A minibinder for an N-acetylglutamate synthase-like GNAT family acetyltransferase from the Telluria group

Target: MKITHATPSDHAAIAAFYAEAGYGAALDPADMVIIAEENGQLIGAVRLCAEHGVTVLRGMQIRRDHQRQGIGTRLLAACLPHLNQREAYCLPYAHLASFYGTAGFAMVDSAALPDFLAARLASYLAKGQEVIAMRRPSPATFCLDARLAT

Starting binder: MKKIKKIKKKIIKILKKILKKLEKIFEKIGEKLAKDYYDFPNFGMDNYDKEEVEKEYKDIDKDKLKEWAFYMNLFNATSWAIGAIKIIIKLLQ

Predicted starting complex, target first:
């Protein structure tokens, strides 16, 4: 199994992978996608989307016949250097809070979210999805805040 | 002016030494996670069956789960610290 950063040549395969998984969002070419491959086959993917000045982690998807093999852990671990570049958010299912917590995400109230994410969260909740909001501070934001606080 | 430049240069040198050590620790933790926890349940699936994930969580060795969480948290903290030090070096240059 191999974990890599997607290139533009991977876009069609990633779109097909997400469509097969039932993940209906259109891919933005500007998103950073990290993929898991085995024997030339896409078996997992995660998106790091730059939205309104923050990163939103979305679309953590693992092929059903490859689940329970630690692929999500390896994809999340591969996200960490990129998540350090700016403040990050995710809207995972509530039972995944401890998983994303290992990557430095913490639960936040919807009132603490950027407006576009608060609206997105409300939309998911209206559909009956049991999701929560989580935030991860970046070293970049922390270093700049420490400079300005003095 | 020349004294401030010398102090900055000395600080950057110390930070680069720390960075090198942290990068080695980061690599070692990553190797441990890949080798010792390869078969660990995947909790990060957005396209998951909720009942299957809950079964995996209930059936998992709790001591092994705590070990995995410790090393994942350490991996994240190390990655975060590396990121912070790289930014600080850039700001001092």
């Amino acid at each position: 199994m191999k974990i890599t950063h997607a290139t533009p040549s991977d876009h069609a395969a990633i779109a097909a992978f997400y469509a097969e998984a039932g993940y209906g969002a259109a891919l933005d070419p500007a998103d950073m996608v990290i993929i898991a491959e085995e024997n030339g086959q896409l078996i997992g993917a995660v998106r790091l989307c730059a939205e309104h000045g923050v990163t939103v982690l979305r679309g953590m998807q693992i092929r059903r016949d490859h689940q329970r093999q630690g692929i999500g852990t390896r994809l999340l671990a591969a996200c960490l250097p990129h998540l350090n570049q700016r403040e990050a958010y995710c809207l995972p299912y509530a039972h995944l809070a401890s998983f994303y917590g290992t990557a430095g995400f913490a639960m936040v109230d919807s009132a603490a979210l950027p407006d576009f994410l608060a609206a997105r969260l409300a939309s998911y909740l209206a559909k009956g999805q049991e999701v929560i909001a989580m935030r991860r501070p970046s070293p970049a934001t922390f270093c700049l805040d420490a400079r300005l606080a003095t | 002016m020349k004294k401030i430049k010398k102090i900055k240069k000395k600080i950057i040198k110390i930070l680069k030494k720390i960075l090198k050590k942290l990068e080695k620790i980061f690599e070692k933790i990553g190797e441990k996670l890949a080798k010792d926890y390869y078969d660990f349940p995947n909790f990060g699936m957005d396209n998951y069956d909720k009942e299957e994930v809950e079964k995996e969580y209930k059936d998992i060795d709790k001591d092994k789960l705590k070990e995995w969480a410790f090393y994942m948290n350490l991996f994240n903290a190390t990655s975060w610290a590396i990121g912070a030090i790289k930014i600080i070096i850039k700001l001092l240059q």

All structures and outcomes here were computed, and no affinity was measured.

1. The first mutant combined Y37Q and N47K in the binder's loop. Tyr37 had no lasting contact with the target, while Asn47 rested against the target's Gln61. Compared with the starting design, predicted binding was stronger, and both swaps were kept. Gln37 only brushed the target's Gln69, and Lys47 held no steady contact. The gain may have come from the loop resettling: binder Asp39 now met the target's Arg68, and binder Phe40 traded a backbone hydrogen bond with the target's Gly70 for packing against its Phe99.

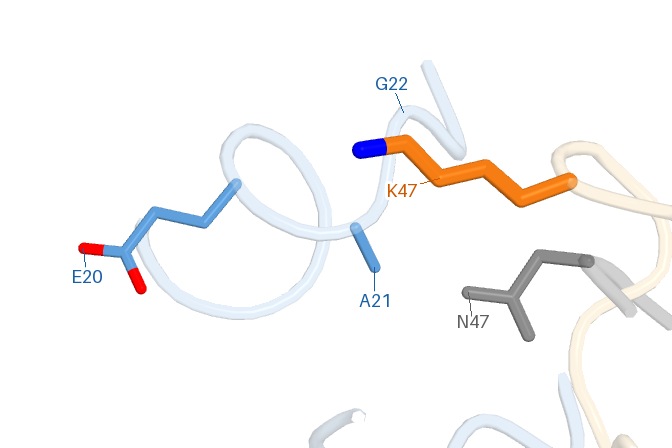
N47K near the target's Glu20, Ala21 and Gly22, with the old side chain in gray (overlaid on the new pose), the new one in orange and target residues in blue. Only one of the repeated predictions is pictured each time, with dashes for its possible hydrogen bonds; the discussion ignores those that don't recur across predictions.

2. I87F changed an isoleucine in the binder's third helix that lay against the target's Pro139, Ala140 and Cys143. With this swap made, binding was predicted to be poorer, and it was dropped. Phe87 kept Ala140 and Cys143 but lost Pro139, suggesting that a flat ring fitted this patch less well than a compact, branched side chain.

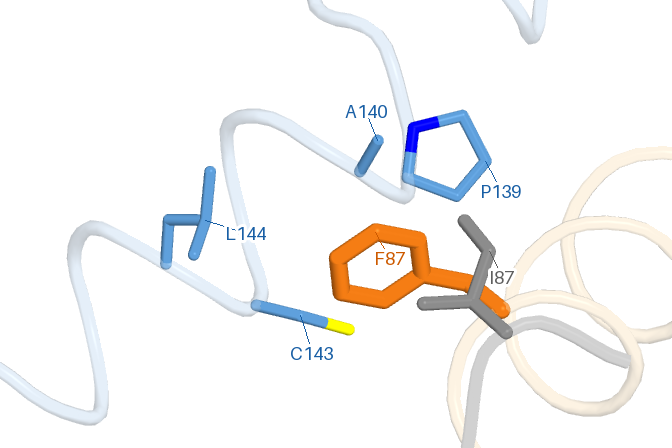
I87F beside the target's Pro139, Ala140, Cys143 and Leu144.

3. This mutant paired E56R in the second helix with M72S in the third. Glu56 grazed the target's Arg68, and Met72 lay against its Leu76, Ala77 and Thr102. Modelled binding came out much weaker than for the best design so far, and neither swap was kept. No reliable complex emerged. Serine would leave a largely hydrophobic patch uncovered, and arginine would bring like charges together, so either could have been responsible.

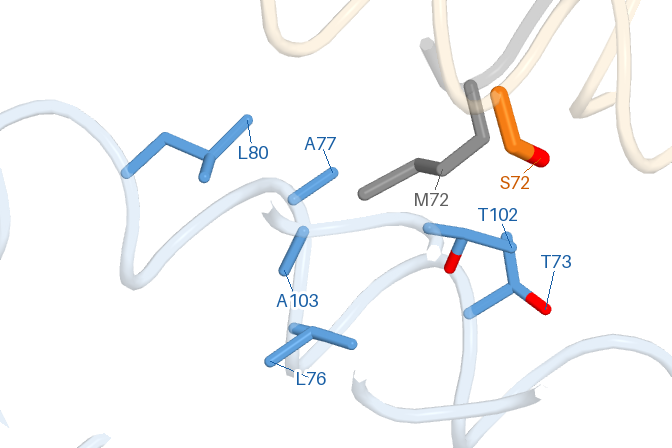
M72S among the target's Thr73, Leu76, Ala77 and Thr102.

4. L33R replaced a leucine in the first helix that just reached the target's Thr73. The mutant was expected to bind about as well as the best design so far, and was not adopted. Arg33 skimmed the target's Thr73, Arg74 and Ala77, while binder Gln37 and Asp39 gained hydrogen bonds to the target's backbone. Position 33 was probably too peripheral to matter much.

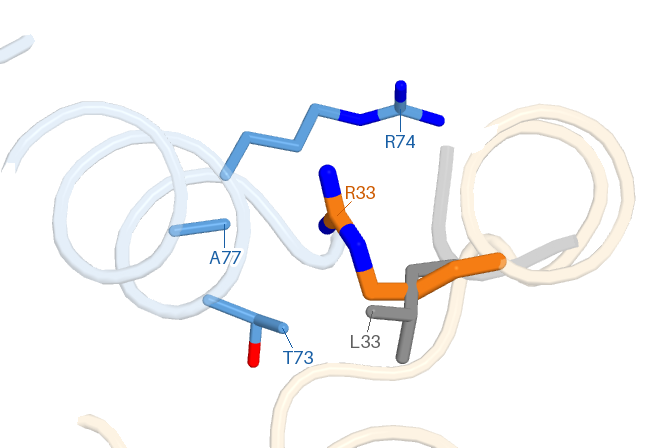
L33R near the target's Thr73, Arg74 and Ala77.

5. F40L in the loop came with L91V near the end of the third helix. Phe40 leaned on the target's Phe99, and Leu91 lightly touched its Cys143. Against the best design so far, predicted binding was weaker, and the pair was discarded. Leu40 only grazed the target's Arg68, Val91 had no steady partner, and binder Ser79 stopped packing against the target's Leu80. Losing the contact between aromatic rings was a plausible cause, though neither swap was tested alone.

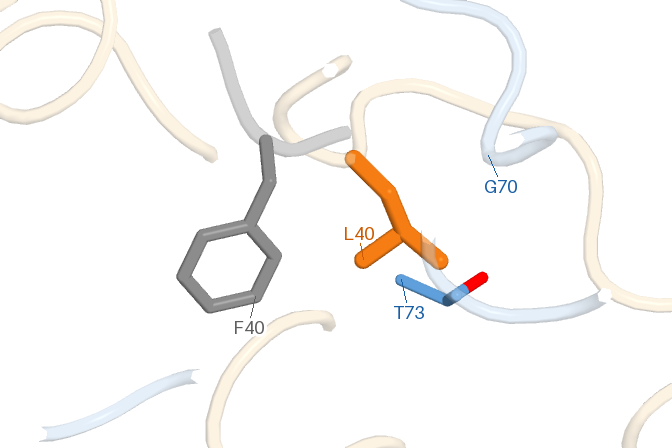
F40L near the target's Gly70 and Thr73, with the old binder overlaid on the new pose.

6. N76F changed an asparagine in the middle of the third helix, which sat against the target's Leu80 and Ala103 and hydrogen-bonded to its Arg136. After this swap, binding was predicted to be far poorer, and Asn76 stayed. The mutant could not be placed on the target with confidence. Phenylalanine's side chain cannot replace that hydrogen bond, and it was probably too bulky for the space.

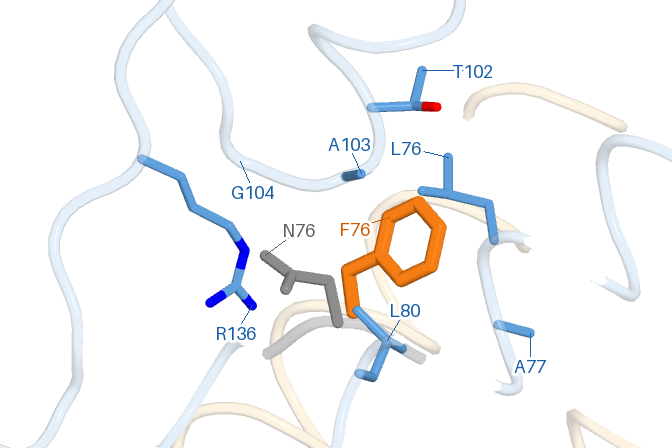
N76F among the target's Leu80, Ala103, Gly104 and Arg136.

7. W80Y acted one helical turn further on, where Trp80 covered the target's Ser138, Pro139 and Phe142. Computed binding came out far weaker than for the best design so far, and the swap was rejected. There was no dependable binding mode to inspect. Tryptophan's broad double ring stacks well against proline and phenylalanine, and a single ring probably covered too little of them.

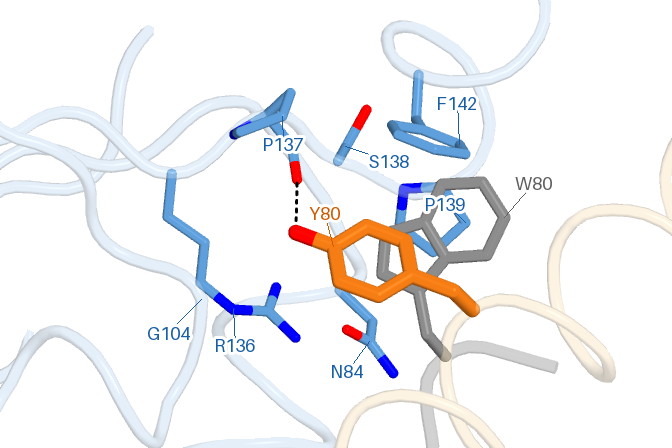
W80Y beside the target's Pro137, Ser138, Pro139 and Phe142.

8. This mutant carried F40K and W80F. Phe40 contacted the target's Phe99, and Trp80 its Ser138, Pro139 and Phe142. It was expected to bind much less tightly than the best design so far, and was set aside. Its placement on the target was uncertain. The result agreed with W80Y in suggesting that a single ring was insufficient at position 80, but replacing Phe40 with a charged residue may also have contributed.

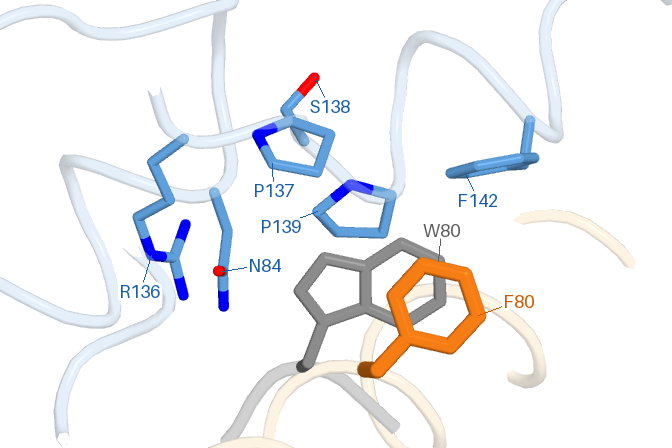
W80F beside the target's Ser138, Pro139 and Phe142, with the mutant overlaid on the earlier design's pose.

9. Y48H in the loop was paired with A84V in the third helix. Tyr48 nestled against the target's Tyr93 and His95, and Ala84 brushed its Pro139 and Cys143. Relative to the best design so far, predicted binding was weaker, and both swaps were dropped. His48 made no lasting contact, whereas Val84 pressed against Pro139. The lost aromatic packing may have outweighed that gain, although the two effects could not be separated.

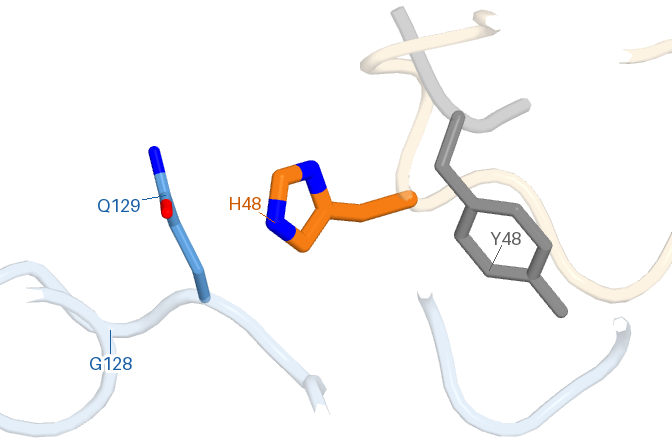
Y48H near the target's Gly128 and Gln129, with the old binder overlaid on the new pose.

10. I87L exchanged the isoleucine lying against the target's Pro139, Ala140 and Cys143 for its isomer. With this change, binding was predicted to be much poorer, so Ile87 remained. Leu87 retained only Ala140, and binder Ser79 lost its packing with the target's Leu80. Leucine branches one carbon further from the backbone, so this result and I87F both suggested that shape mattered here beyond simple hydrophobicity.

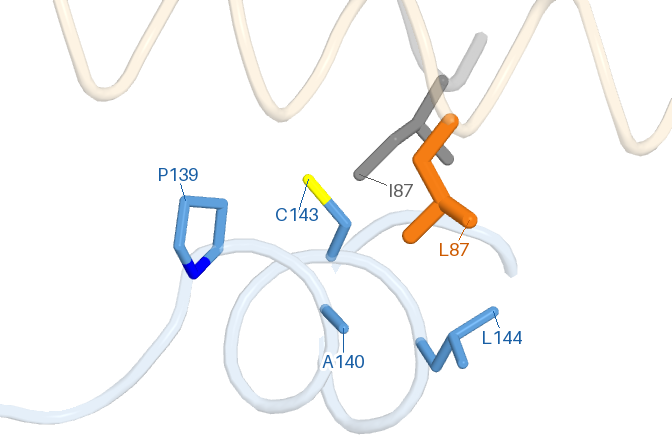
I87L beside the target's Pro139, Ala140, Cys143 and Leu144.

11. K8A in the first helix came with N76R. Lys8 had no steady target contact, while Asn76 touched the target's Leu80 and Ala103 and hydrogen-bonded to its Arg136. Modelled binding came out far weaker than for the best design so far, and neither swap was retained. No trustworthy complex was obtained. N76R was the likelier cause: like phenylalanine, arginine is much larger than asparagine, and it would also put a positive charge near Arg136.

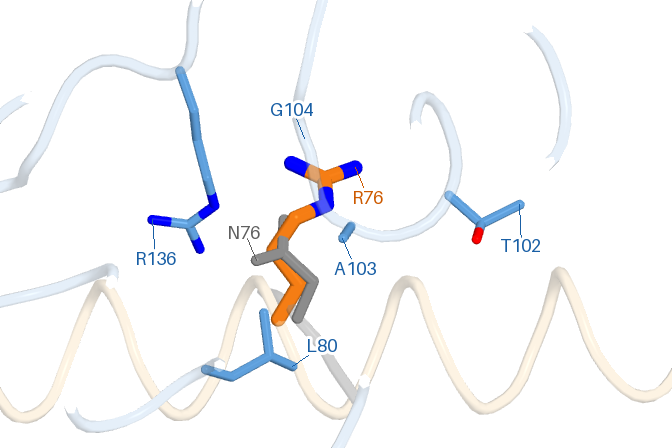
N76R among the target's Leu80, Ala103, Gly104 and Arg136.

12. W68L replaced a third-helix tryptophan that lay across the target's Thr73, Phe99 and Thr102 and hydrogen-bonded to Thr73. The mutant was expected to bind far less tightly than the best design so far, and was discarded. The prediction gave it no convincing position on the target. Leucine lacks both the wide aromatic face and the ring NH, so it probably gave up packing and hydrogen bonding together.

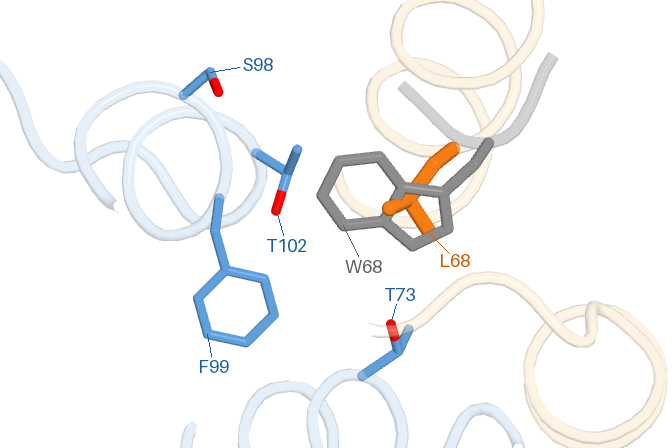
W68L beside the target's Thr73, Ser98, Phe99 and Thr102.

13. M45F changed a loop methionine whose backbone hydrogen-bonded to the target's Tyr93. Against the best design so far, predicted binding was stronger, and the swap was carried forward. Phe45 settled among the target's Phe17, Glu20, Ala21, Ile62 and Arg63, with a backbone hydrogen bond to Gln61. Binder Asp39 also gained hydrogen bonds to the backbone of the target's Gly70 and Thr73. The rigid, hydrophobic ring probably gave the loop an anchor.

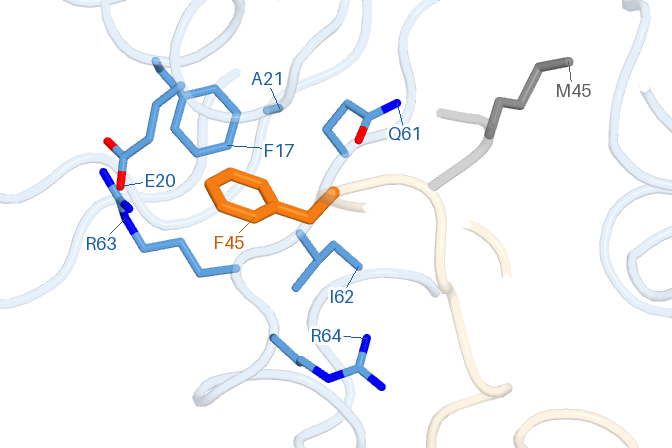
M45F among the target's Phe17, Glu20, Ala21, Ile62 and Arg63, with the old binder overlaid on the new pose.

14. This mutant combined N42D in the loop with G83A in the third helix. The backbone of Asn42 hydrogen-bonded to the target's Gln67, and Gly83 grazed its Asn84 and Pro139. With both swaps made, binding was predicted to be better, and this became the best design so far. Asp42 hydrogen-bonded to the backbone of the target's Arg68, Gly70, Ile71 and Gly72, while Ala83 fitted against Asn84 and Pro139. Binder Asp39 formed a salt bridge with Arg68, though a few nearby contacts were lost. A carboxylate suits the exposed backbone NH groups where a helix begins, as one did at the target's Ile71, and alanine both fills space and stabilizes helices. Either swap, or both, could explain the gain.

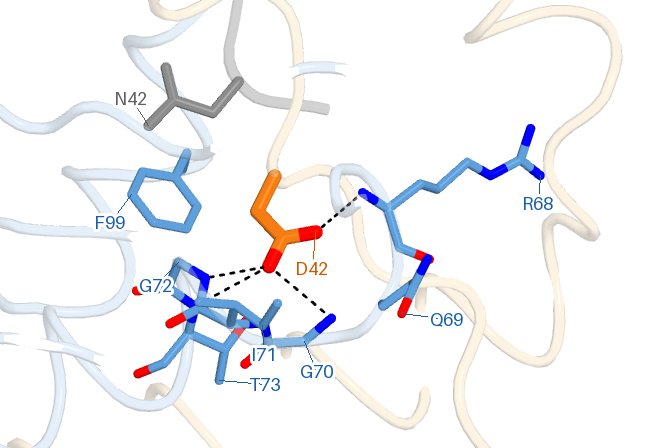
N42D beside the target's Arg68, Gly70, Ile71 and Gly72, with the old binder overlaid on the new pose.

15. K47E was paired with E56T. Lys47 now brushed the target's Arg64 and Tyr93, and Glu56 held its Arg68 through a salt bridge and a backbone hydrogen bond. Computed binding came out weaker than for the best design so far, and the pair was dropped. Glu47 made the same light contacts, while Thr56 merely rested against Arg68, and binder Phe43 lost the target's Gln67. The missing salt bridge was the likeliest explanation, though it was not isolated.

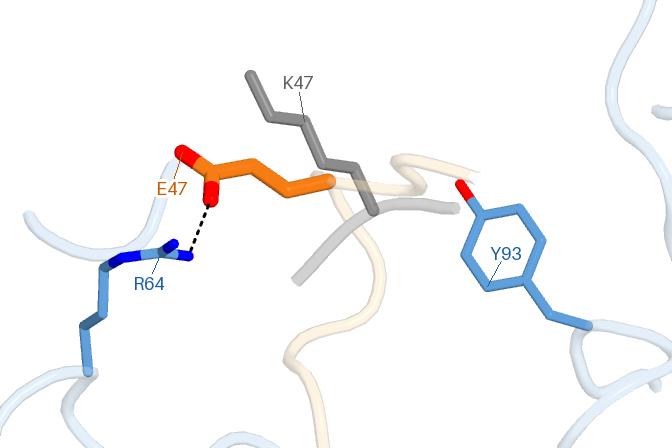
K47E near the target's Arg64 and Tyr93.

16. F75Y and L91Q both lay in the third helix. Phe75 rested on the target's Ala77 and Leu80, and Leu91 just reached its Arg147. The mutant was expected to bind about as tightly as the best design so far, and was not taken forward. Tyr75 preserved the ring's contacts, and Gln91 skimmed the target's Cys143 and Ala146. Position 75 apparently had room for a hydroxyl, and position 91 seemed to contribute little.

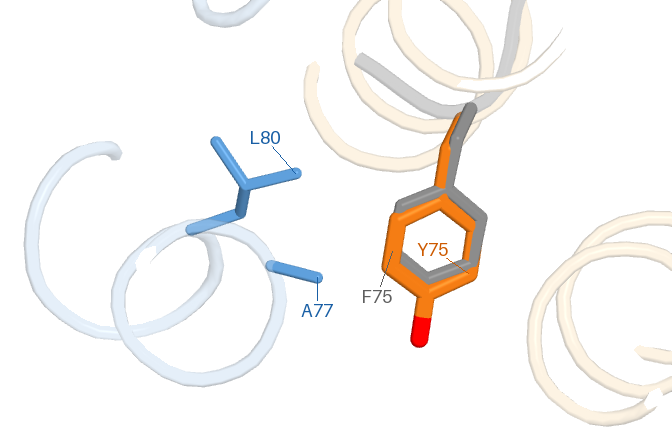
F75Y beside the target's Ala77 and Leu80.

17. F43M changed a loop phenylalanine lying against the target's Gln67 and Arg68. Compared with the best design so far, predicted binding was weaker, and Phe43 was kept. Met43 reached only Gln67, and the salt bridge between binder Glu52 and the target's Arg64 disappeared. An aromatic face probably supported the arginine at target position 68 better than a flexible chain did.

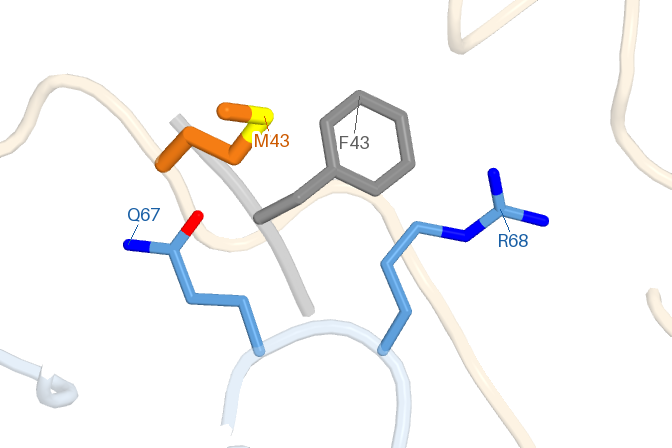
F43M beside the target's Gln67 and Arg68.

18. F45S replaced the ring that, since mutant 14, had sat among the target's Met60, Gln61, Ile62, Leu96 and Phe99. After this swap, binding was predicted to be poorer, and it was rejected. Ser45 only grazed the target's Met60, Ile62 and Gln67. Binder Phe43 shifted onto the target's Leu96 and Phe99, while binder Asp42 lost contacts at Gly70 and Gly72 of the target. A small polar residue probably left the hydrophobic pocket underfilled and unsettled the loop.

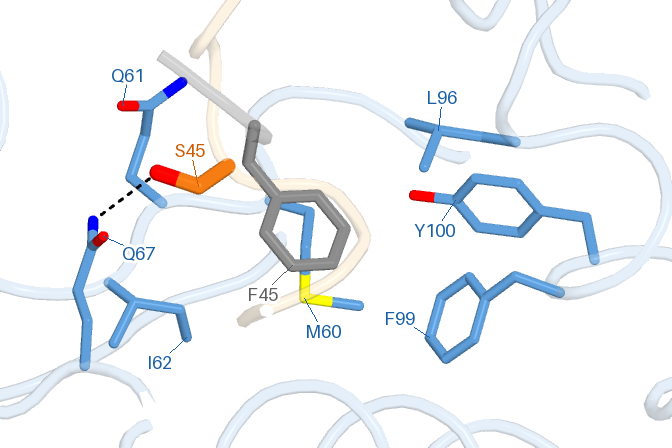
F45S among the target's Met60, Ile62, Leu96 and Phe99.

The best design overall was mutant 14, carrying Y37Q, N42D, M45F, N47K and G83A. It was predicted to bind far better than the starting design, with a confidently modelled interface.

Final binder: MKKIKKIKKKIIKILKKILKKLEKIFEKIGEKLAKDQYDFPDFGFDKYDKEEVEKEYKDIDKDKLKEWAFYMNLFNATSWAIAAIKIIIKLLQ

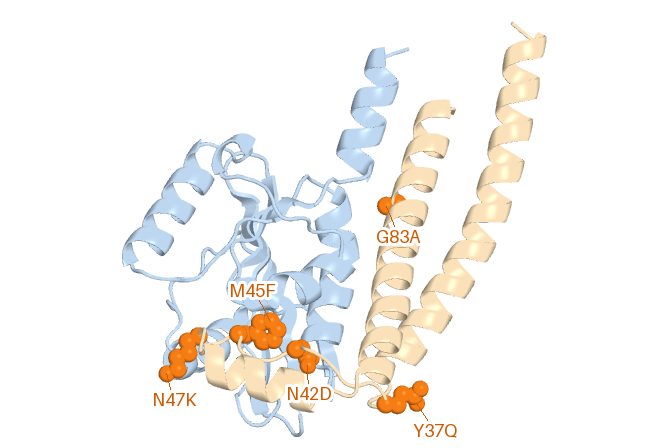
The whole final complex, with the target in pale blue, the binder in pale orange and the side chains that differ from the start as orange spheres.

Along the binder's third helix, the predictions favored keeping closely fitted side chains. Trp68 suited the target's Thr73, Phe99 and Thr102, and Trp80 its Ser138, Pro139 and Phe142. Position 76 called for a small polar residue, asparagine, to hydrogen-bond with the target's Arg136, and position 87 for isoleucine against its Pro139, Ala140 and Cys143. Evidence from paired swaps also supported methionine at 72, alanine at 83 and either phenylalanine or tyrosine at 75.

In the loop, where all but one of the retained swaps lay, the predictions favored phenylalanine at 45 for the target's hydrophobic pocket and at 43 beside its Gln67 and Arg68. Less directly, they supported aromatic rings at 40 and 48, aspartate at 42 facing the target's backbone from Arg68 to Gly72, and an acidic residue at 56 in the second helix to pair with Arg68.

The predictions argued against shrinking either tryptophan, enlarging Asn76, reshaping Ile87, removing the loop's contacting phenylalanines or bringing positive charge close to the target's Arg68 or Arg136. Binder positions 33 and 91, at the edge of the interface, appeared to leave more freedom.